# Designing a minibinder against histidinol-phosphate aminotransferase

The target is a bacterial histidinol-phosphate aminotransferase.

Target sequence: MDLNQWIRPGILAQKAYEVESTACRIKLDANENPFPLPGALREEFLQRVREILLNRYPQAGSMEVCRRFADFFGVGADMVMIGNGSDELIQILCTATGGPNTCVLLPVPTFAMYRIASQNLGHGVVEIPLDERFDLDLNPMLAAIVERRPALVFLSYPNNPTGRCFDADRIEAILDASPGIVVVDEAYFHFSGKTFLPLLSRYANLVVLRTLSKAGFAAMRIGFLIASPSLVHELNKVRSPYNVNAFSQAAASFCLDHEKELQSQVREILRLRADLERELGHLEGIRPYPTDANFIFFRCVFGADRIYRGLLRRGVLVKAFSGPKGIRDCMRVTVGNAQENREFIEAIKGVLAEVRSVI

Starting binder sequence: MSPEIARQLEDIRAAYAGVMRRLLEPGPSPRLRAIAVRIKLELFPHMKEARRREREGDDSPESLERLRAIYRDIVATAARA

Modelled complex:
Amino acid sequence: MDLNQWIRPGILAQKAYEVESTACRIKLDANENPFPLPGALREEFLQRVREILLNRYPQAGSMEVCRRFADFFGVGADMVMIGNGSDELIQILCTATGGPNTCVLLPVPTFAMYRIASQNLGHGVVEIPLDERFDLDLNPMLAAIVERRPALVFLSYPNNPTGRCFDADRIEAILDASPGIVVVDEAYFHFSGKTFLPLLSRYANLVVLRTLSKAGFAAMRIGFLIASPSLVHELNKVRSPYNVNAFSQAAASFCLDHEKELQSQVREILRLRADLERELGHLEGIRPYPTDANFIFFRCVFGADRIYRGLLRRGVLVKAFSGPKGIRDCMRVTVGNAQENREFIEAIKGVLAEVRSVI
Amino acid sequence: MSPEIARQLEDIRAAYAGVMRRLLEPGPSPRLRAIAVRIKLELFPHMKEARRREREGDDSPESLERLRAIYRDIVATAARA
């Protein structure tokens, strides 16, 4: 077999990323927006789709979408690049910065795609545990930066799966200390309201990532990279000219045209988040962590595996963590609509009652 | 923001940036790299407080005096770099 002559050893040694496909009645594992487009807006979107010429390439580089989103972000049009979700933009960053003996620095636990993309593009990966409150542990982070001089540092802000924004001053210390690019991934910006966009003028090595995936457009795969014009110019050399299809470009423009509906849905999600935090905080054996996102990370004092399986038997799917040692007894639940959240709370109460009766 | 506070914040940033540029190339030995980490950690609370005071917009004489103290502490730390 000639695979080892054709495929890099690092790829041969890896497993494909697995997506949860278990059937469930209540799906709260993927941080999706629980609200579909209202019927009138759905019909408006379908009318725009009818105007798309299937036999023609879309606008190269999605230039009009980038211009519109640059206005929305308050930056120059030459500071914005679009991707097929932020996942493609992460790959572009890894591709552009890769070389012999390069590495990427990650505080862990964090979004799994940072490690996967870094390894796939030939970077070494340096992982530094978060502190006991799931914030950046500045001493070992700075030590790794000084010793390893990483080409990239990825910082999820708020962090997935832990939910909280890291201390912004610690992020600035990392920006100041890093010889490479520091990526602040703001995938959950709509729920946190916290952003590094204004700091692009102060930090030449800052890159900000955004997405529409948590705003109700997960199916359309739309992400944005915001950085200095010179950095965007170089990264665009890696991007395929027609990378984002015409349907997704139309969806991005549609999202901006209806930002008030998005804001209304976000306000409702934040209200529901507060209710769900309160309900979880009353449960014996469950320790929720603070969140700035559209999900809640919590520790199961009696172990997560029984809770996960008990929830699934009751038709409720949430995210469990079998890999990282420090969070194997933790779970993450997406903030759903009111009915989904009530069903989750009823299900977990039932499972906890079963666990306590055996103890 | 008063002109005096604005100038002091600029002086703080310039002193801090100078130290951080020198420490970008901390030297080849484990000892020199450990010193670079220690200095960066020592500067962190000074910069955190200066940034906080800038965000709060306090123009009082007490705020100016505190920023002057932060500046002196940064310069003293820089002398050890």

All structures and effects on binding described here come from computed models of the complex, not from measurements.

## Ile74Phe

As a variant of the starting design, our current lead, Ile74Phe is predicted to be a much weaker binder. Ile74 lies in the binder's third helix and has no consistent contact with the target, yet this candidate yields no reliable bound structure. The contacts do not explain this, although a bulky ring might disturb the binder's own fold.

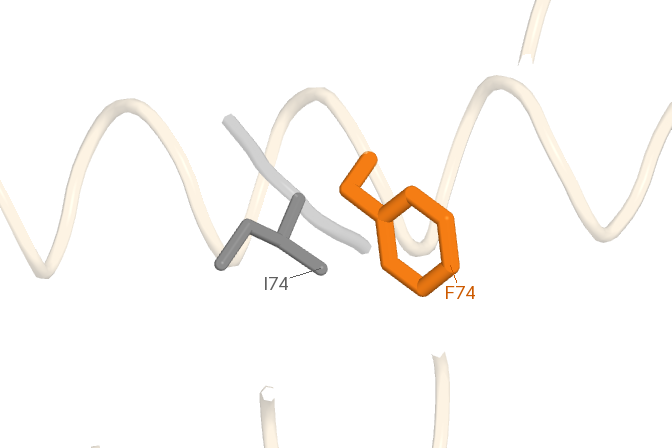
Ile74Phe placed on the lead's pose, with no target residue near enough to draw; close-ups show old side chains in gray, new ones in orange and target residues in blue. The close-ups each come from a single predicted structure, whose polar contacts are dashed; only those that persist from model to model count as bonds in the text.

## Phe44Tyr/Met47Arg/Lys48Arg

The Phe44Tyr/Met47Arg/Lys48Arg candidate is expected to associate far less readily than the current lead. All these positions are in binder helix 2. Phe44 rests against the target's Leu138, Asp169, Arg170 and Ala173, Lys48 forms a salt bridge with target Asp167, and Met47 has no regular partner. The candidate cannot be docked with confidence, and we cannot tell which substitution is responsible.

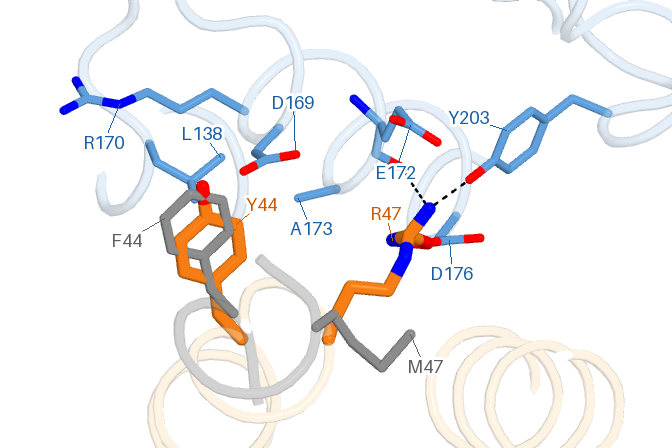
Phe44Tyr and Met47Arg with target Leu138, Asp169, Arg170, Glu172, Ala173 and Asp176.

## Arg33Asn/Leu41Phe

With Arg33Asn/Leu41Phe, the modelled binding is much worse. In helix 2, Arg33 lies along target Val146 and pairs with Glu147, while Leu41 fits against target Leu138, Asn139 and Leu142. Asparagine is short and uncharged, and phenylalanine needs more room than leucine. Either could explain why no dependable complex emerges.

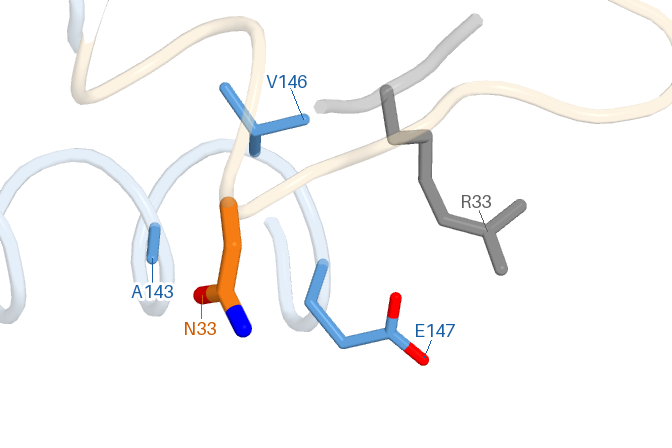
Arg33Asn placed on the lead's pose, near target Ala143, Val146 and Glu147.

## Lys48Arg

For Lys48Arg alone, predicted affinity falls sharply, and the binder's placement becomes uncertain. Lys48 pairs with target Asp167 and leans against Asp169. Arginine keeps the positive charge, so the old contacts offer no clear explanation. Even a conservative substitution can have a large computed effect.

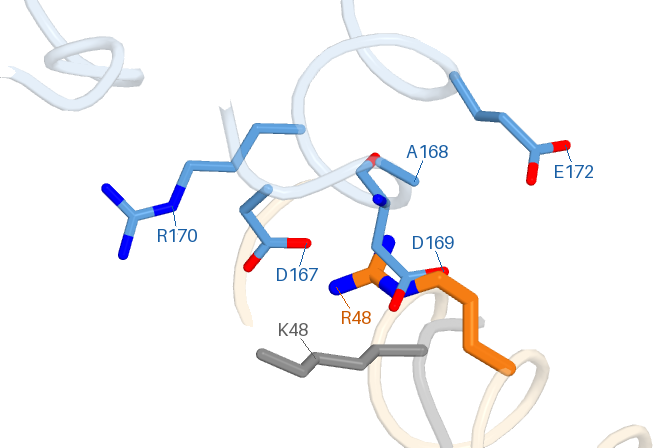
Lys48Arg placed on the lead's pose, near target Asp167, Asp169, Arg170 and Glu172.

## Arg13Ile/Leu24Lys

Arg13Ile/Leu24Lys is predicted to be a far weaker binder than the current lead, with no trustworthy pose. In helix 1, Arg13 sits near the like-charged target Arg202, while Leu24 touches target Pro179 and makes a backbone hydrogen bond with Arg149. Isoleucine removes one possible repulsion, but lysine may create another beside Arg149. The two effects cannot be separated here.

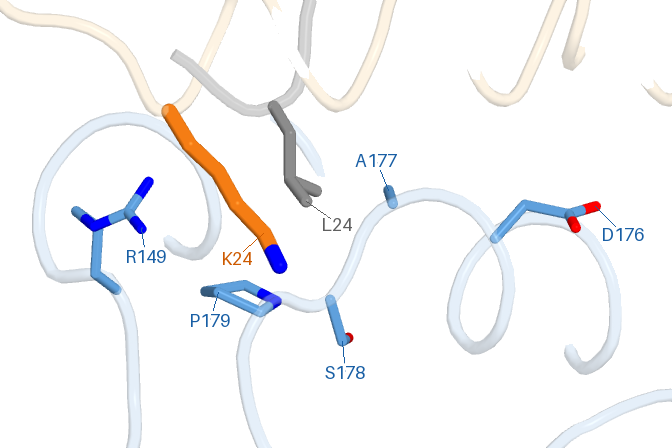
Leu24Lys placed on the lead's pose, near target Arg149, Ala177 and Pro179.

## Val37Tyr/Phe44Val/Lys48Gln

The Val37Tyr/Phe44Val/Lys48Gln candidate is expected to associate much less readily, and its position on the target is unresolved. Val37, in helix 2, nestles against target Leu142, Ala143 and Val146, where tyrosine may be too large. Meanwhile, valine at 44 offers less surface than phenylalanine, and glutamine at 48 cannot form the salt bridge to target Asp167. Any of these could contribute.

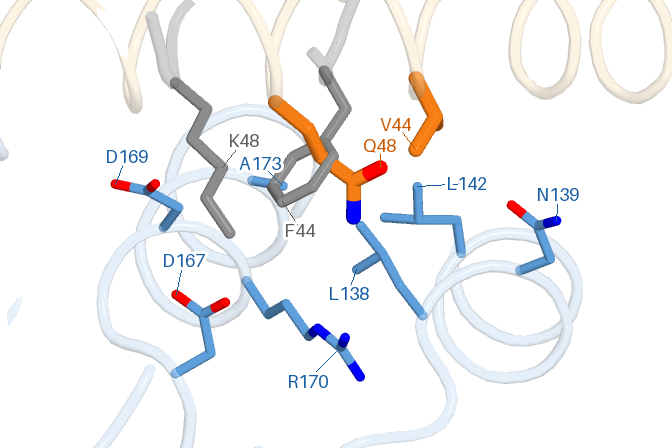
Phe44Val and Lys48Gln with target Leu138, Asp167, Asp169, Arg170 and Ala173.

## Tyr16Glu

The models have Tyr16Glu binding far worse, without a credible complex. Tyr16, in helix 1, lies against target Asp176 and hydrogen-bonds to it. Glutamate removes the ring and brings a negative charge toward that aspartate, so lost packing and repulsion are both plausible causes.

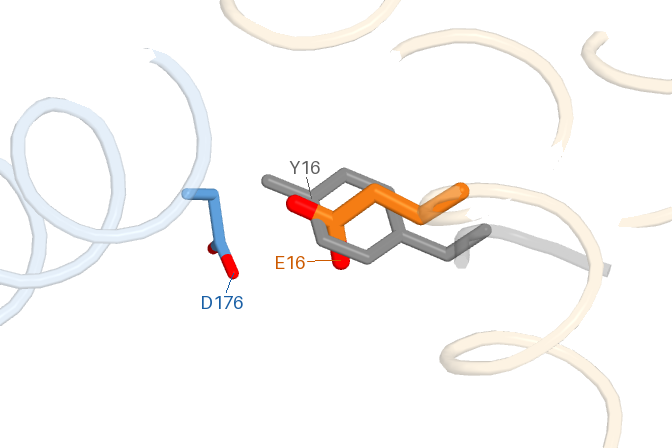
Tyr16Glu placed on the lead's pose, near target Asp176.

## Leu41Met/Phe44Lys/Arg51Glu

For Leu41Met/Phe44Lys/Arg51Glu, predicted affinity drops steeply, and no bound arrangement is reliable. Arg51, in helix 2, forms salt bridges with target Glu172 and Asp176 and a hydrogen bond with Tyr203. Glutamate there would face acidic neighbours. The other substitutions alter the nonpolar contact around target Leu138, one by adding a charge, so the loss may have several sources.

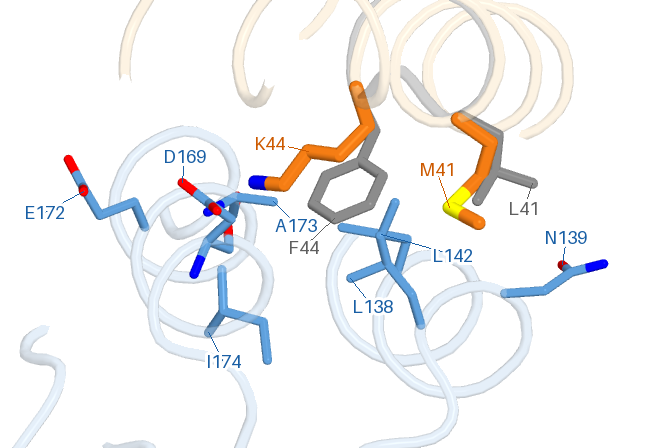
Leu41Met and Phe44Lys placed on the lead's pose, near target Leu138, Asn139, Leu142, Asp169 and Ala173.

## Phe44Leu/Arg51Asn/Glu54Leu

As a variant of the current lead, Phe44Leu/Arg51Asn/Glu54Leu is a much weaker predicted binder and does not dock convincingly. Glu54, further along helix 2, pairs with target Arg202. Neutral residues at 51 and 54 cannot keep their salt bridges, and leucine at 44 lacks the ring's broad face. Their separate costs are unknown.

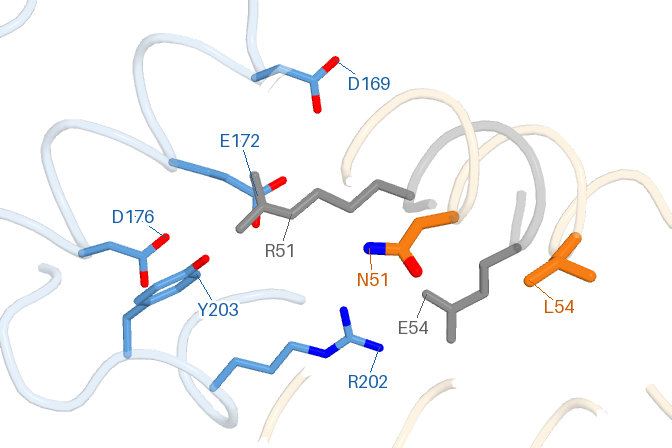
Arg51Asn and Glu54Leu placed on the lead's pose, near target Glu172, Asp176, Arg202 and Tyr203.

## Pro26Val

Pro26Val is expected to associate far less readily, with no well-defined complex. Pro26 sits in the loop between binder helices 1 and 2 and only grazes target Val146. So light a contact hardly explains the result. Proline restricts the backbone, and may help hold the loop in shape.

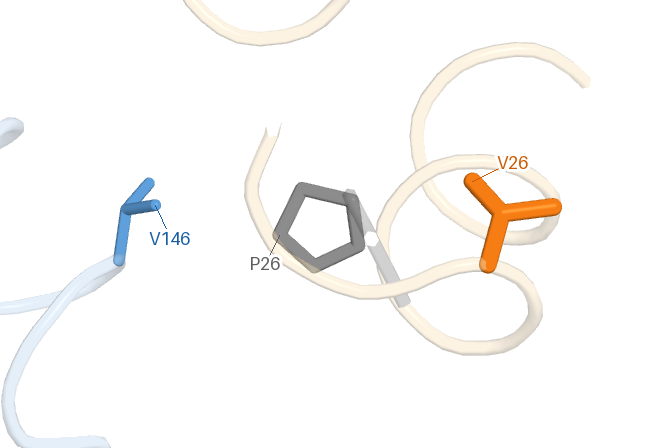
Pro26Val placed on the lead's pose, near target Val146.

## Leu41Ile

Leu41Ile binds much worse in the models, which give it no dependable placement. Isoleucine matches leucine in size and hydrophobicity but branches closer to the backbone. This suggests that the surface formed by target Leu138, Asn139 and Leu142 is sensitive to shape, although isoleucine may also suit the helix less well.

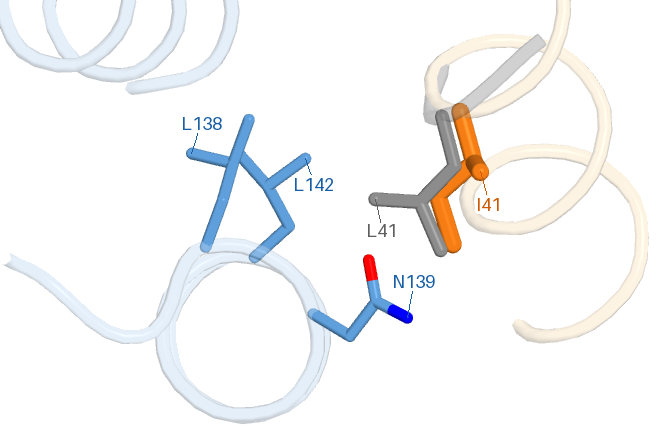
Leu41Ile with target Leu138, Asn139 and Leu142.

## Ala6Arg/Leu24Glu/Lys48Arg

For Ala6Arg/Leu24Glu/Lys48Arg, predicted affinity rises. Arg48 forms salt bridges with both target Asp167 and Asp169, despite the like-charged Arg170 nearby. Glu24 keeps the backbone hydrogen bond with target Arg149, where its negative charge may be welcome, but gives up Pro179. Position 6, in helix 1, has no lasting target contact before or after. Elsewhere, binder Arg33 loses its salt bridge to target Glu147, and binder Lys40 its contact with target Ala177.

Recall that Lys48Arg alone fares very poorly. The gain therefore depends on one or both of its companions, and we cannot credit any single substitution. All three are carried forward in the new lead.

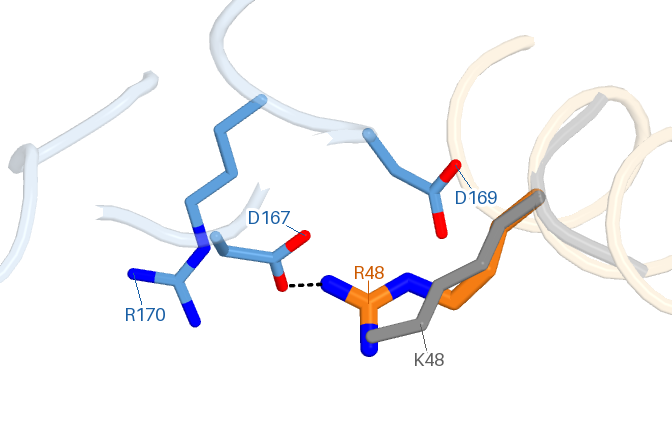
Lys48Arg with target Asp167, Asp169 and Arg170.

## Pro26Glu/Phe44Tyr

Pro26Glu/Phe44Tyr is predicted to be a far weaker binder than the current lead, and its pose is uncertain. In this lead, Pro26 rests on target Val146 and Phe44 keeps its original partners. The candidate both removes the loop's proline and adds a hydroxyl to the ring. The result is consistent with Pro26Val, but does not isolate either substitution.

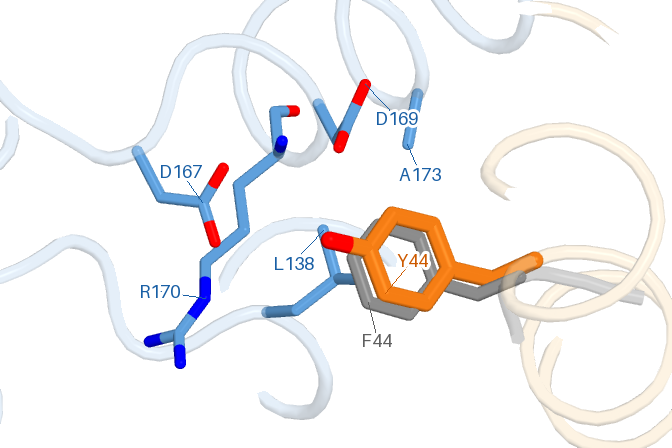
Phe44Tyr with target Leu138, Asp167, Asp169, Arg170 and Ala173.

## Lys40Met

The Lys40Met candidate is expected to associate more readily than the current lead. Lys40, in helix 2, touches only target Val146, whereas Met40 also reaches Leu142 and Ala177. Methionine is long and flexible like lysine but has no charge to bury, which probably suits this nonpolar patch. Met40 joins the lead.

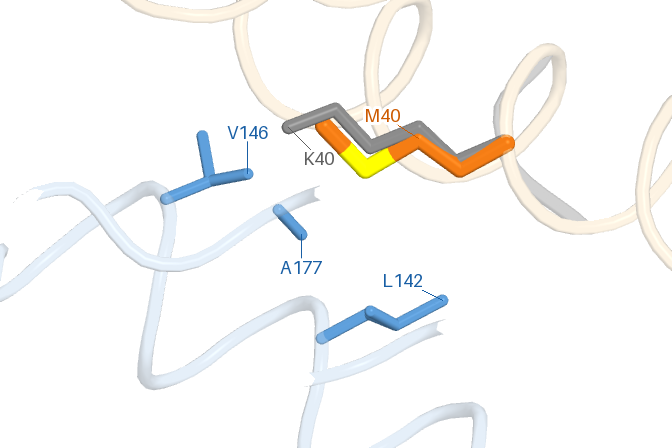
Lys40Met with target Leu142, Val146 and Ala177.

## Phe44Tyr

On its own, Phe44Tyr is modelled as binding much worse. Tyr44 still touches target Leu138, Asp169, Arg170 and Ala173. However, binder Val37 loses contact with target Leu142, and binder Leu41 with target Leu138. The extra hydroxyl may shift helix 2 enough to loosen the neighbouring packing. A residue can keep its own partners while the interface around it suffers.

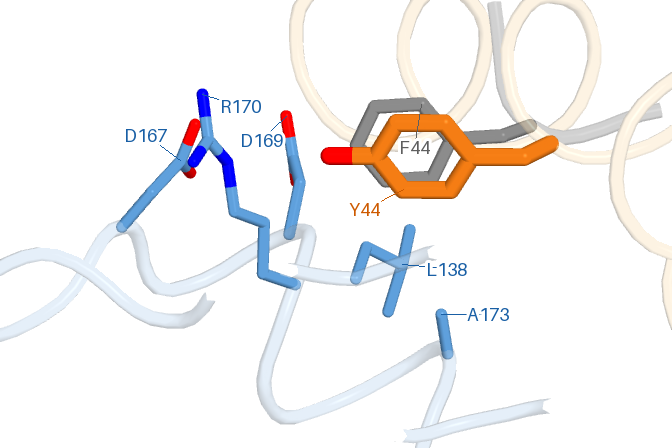
Phe44Tyr alongside target Leu138, Asp167, Asp169, Arg170 and Ala173.

## Arg48Leu/Arg55Met

For Arg48Leu/Arg55Met, predicted affinity falls a long way, and no convincing complex forms. In the lead, Arg48 pairs with target Asp167 and Asp169, and Arg55, further along helix 2, also pairs with Asp169. Nonpolar replacements would leave these aspartates without their positive partners, a likely cause of the loss, though neither substitution is tested alone.

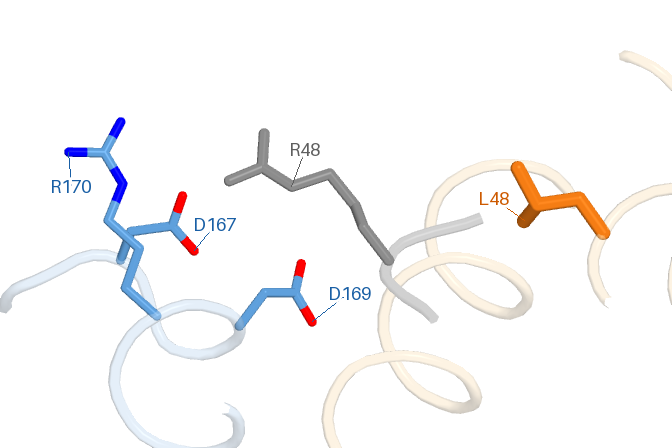
Arg48Leu placed on the lead's pose, near target Asp167, Asp169 and Arg170.

## Pro45Arg/Met47Lys

As a variant of the current lead, Pro45Arg/Met47Lys is a stronger predicted binder. Met47 has no regular target contact, whereas Lys47 forms salt bridges with target Glu172 and Asp176 and a hydrogen bond with Tyr203. Position 45 stays clear of the target, but removing a proline from helix 2 may let that helix straighten, so the credit cannot be divided.

The binder also shifts. Its Arg13 leaves target Arg202 and pairs with Asp176, while its Tyr16 moves from target Asp176 to Ala177, lying against that residue and hydrogen-bonding to its backbone. Both substitutions are kept.

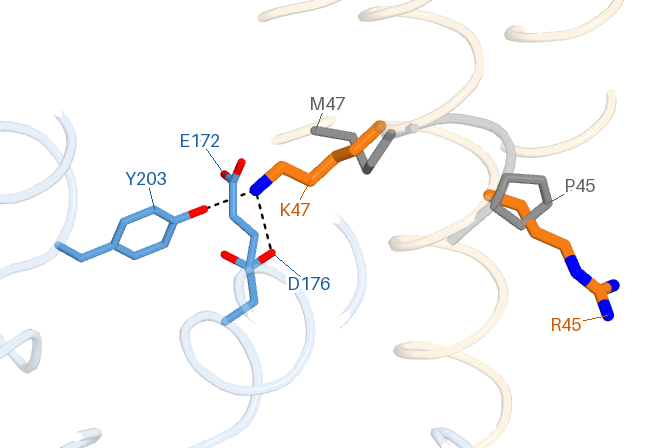
Met47Lys and Pro45Arg with target Glu172, Asp176 and Tyr203.

## The resulting design

The best design overall carries Ala6Arg/Leu24Glu/Lys40Met/Pro45Arg/Met47Lys/Lys48Arg. It is predicted to bind far better than the starting design, and its interface is modelled with confidence.

Final binder sequence: MSPEIRRQLEDIRAAYAGVMRRLEEPGPSPRLRAIAVRIMLELFRHKREARRREREGDDSPESLERLRAIYRDIVATAARA

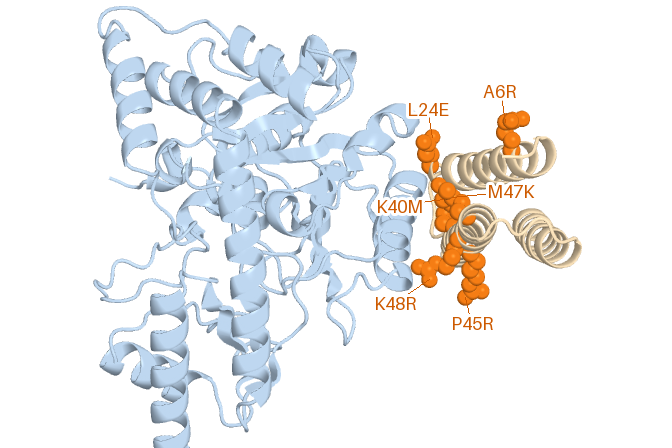
The whole final complex, with the target in pale blue, the binder in pale orange and side chains that differ from the start as orange spheres.

## What this target wants from a binder

The predictions favor a closely fitted nonpolar face on binder helix 2. Val37, Met40, Leu41 and Phe44 cover the helical target surface that includes Leu138, Leu142, Val146, Ala173 and Ala177. Methionine is preferred to lysine at 40, leucine to isoleucine at 41, and phenylalanine to tyrosine at 44.

Beside this face, the models favor positive side chains. Binder Lys47, Arg48 and Arg51 engage the target's acidic Asp167, Asp169, Glu172 and Asp176, although arginine at 48 does well only alongside other substitutions. Helix 1 adds Arg13 against target Asp176, Tyr16 and Met20 against target Val146, and Glu24, which in the final model forms a salt bridge with target Arg149.

The predictions argue against glutamate at binder position 16 and against reshaping Leu41 or Phe44. They also disfavor removing positive charge opposite the acidic patch, though that evidence comes from combined substitutions. Finally, they favor keeping binder Pro26 and Ile74, where replacements are costly despite little or no contact with the target.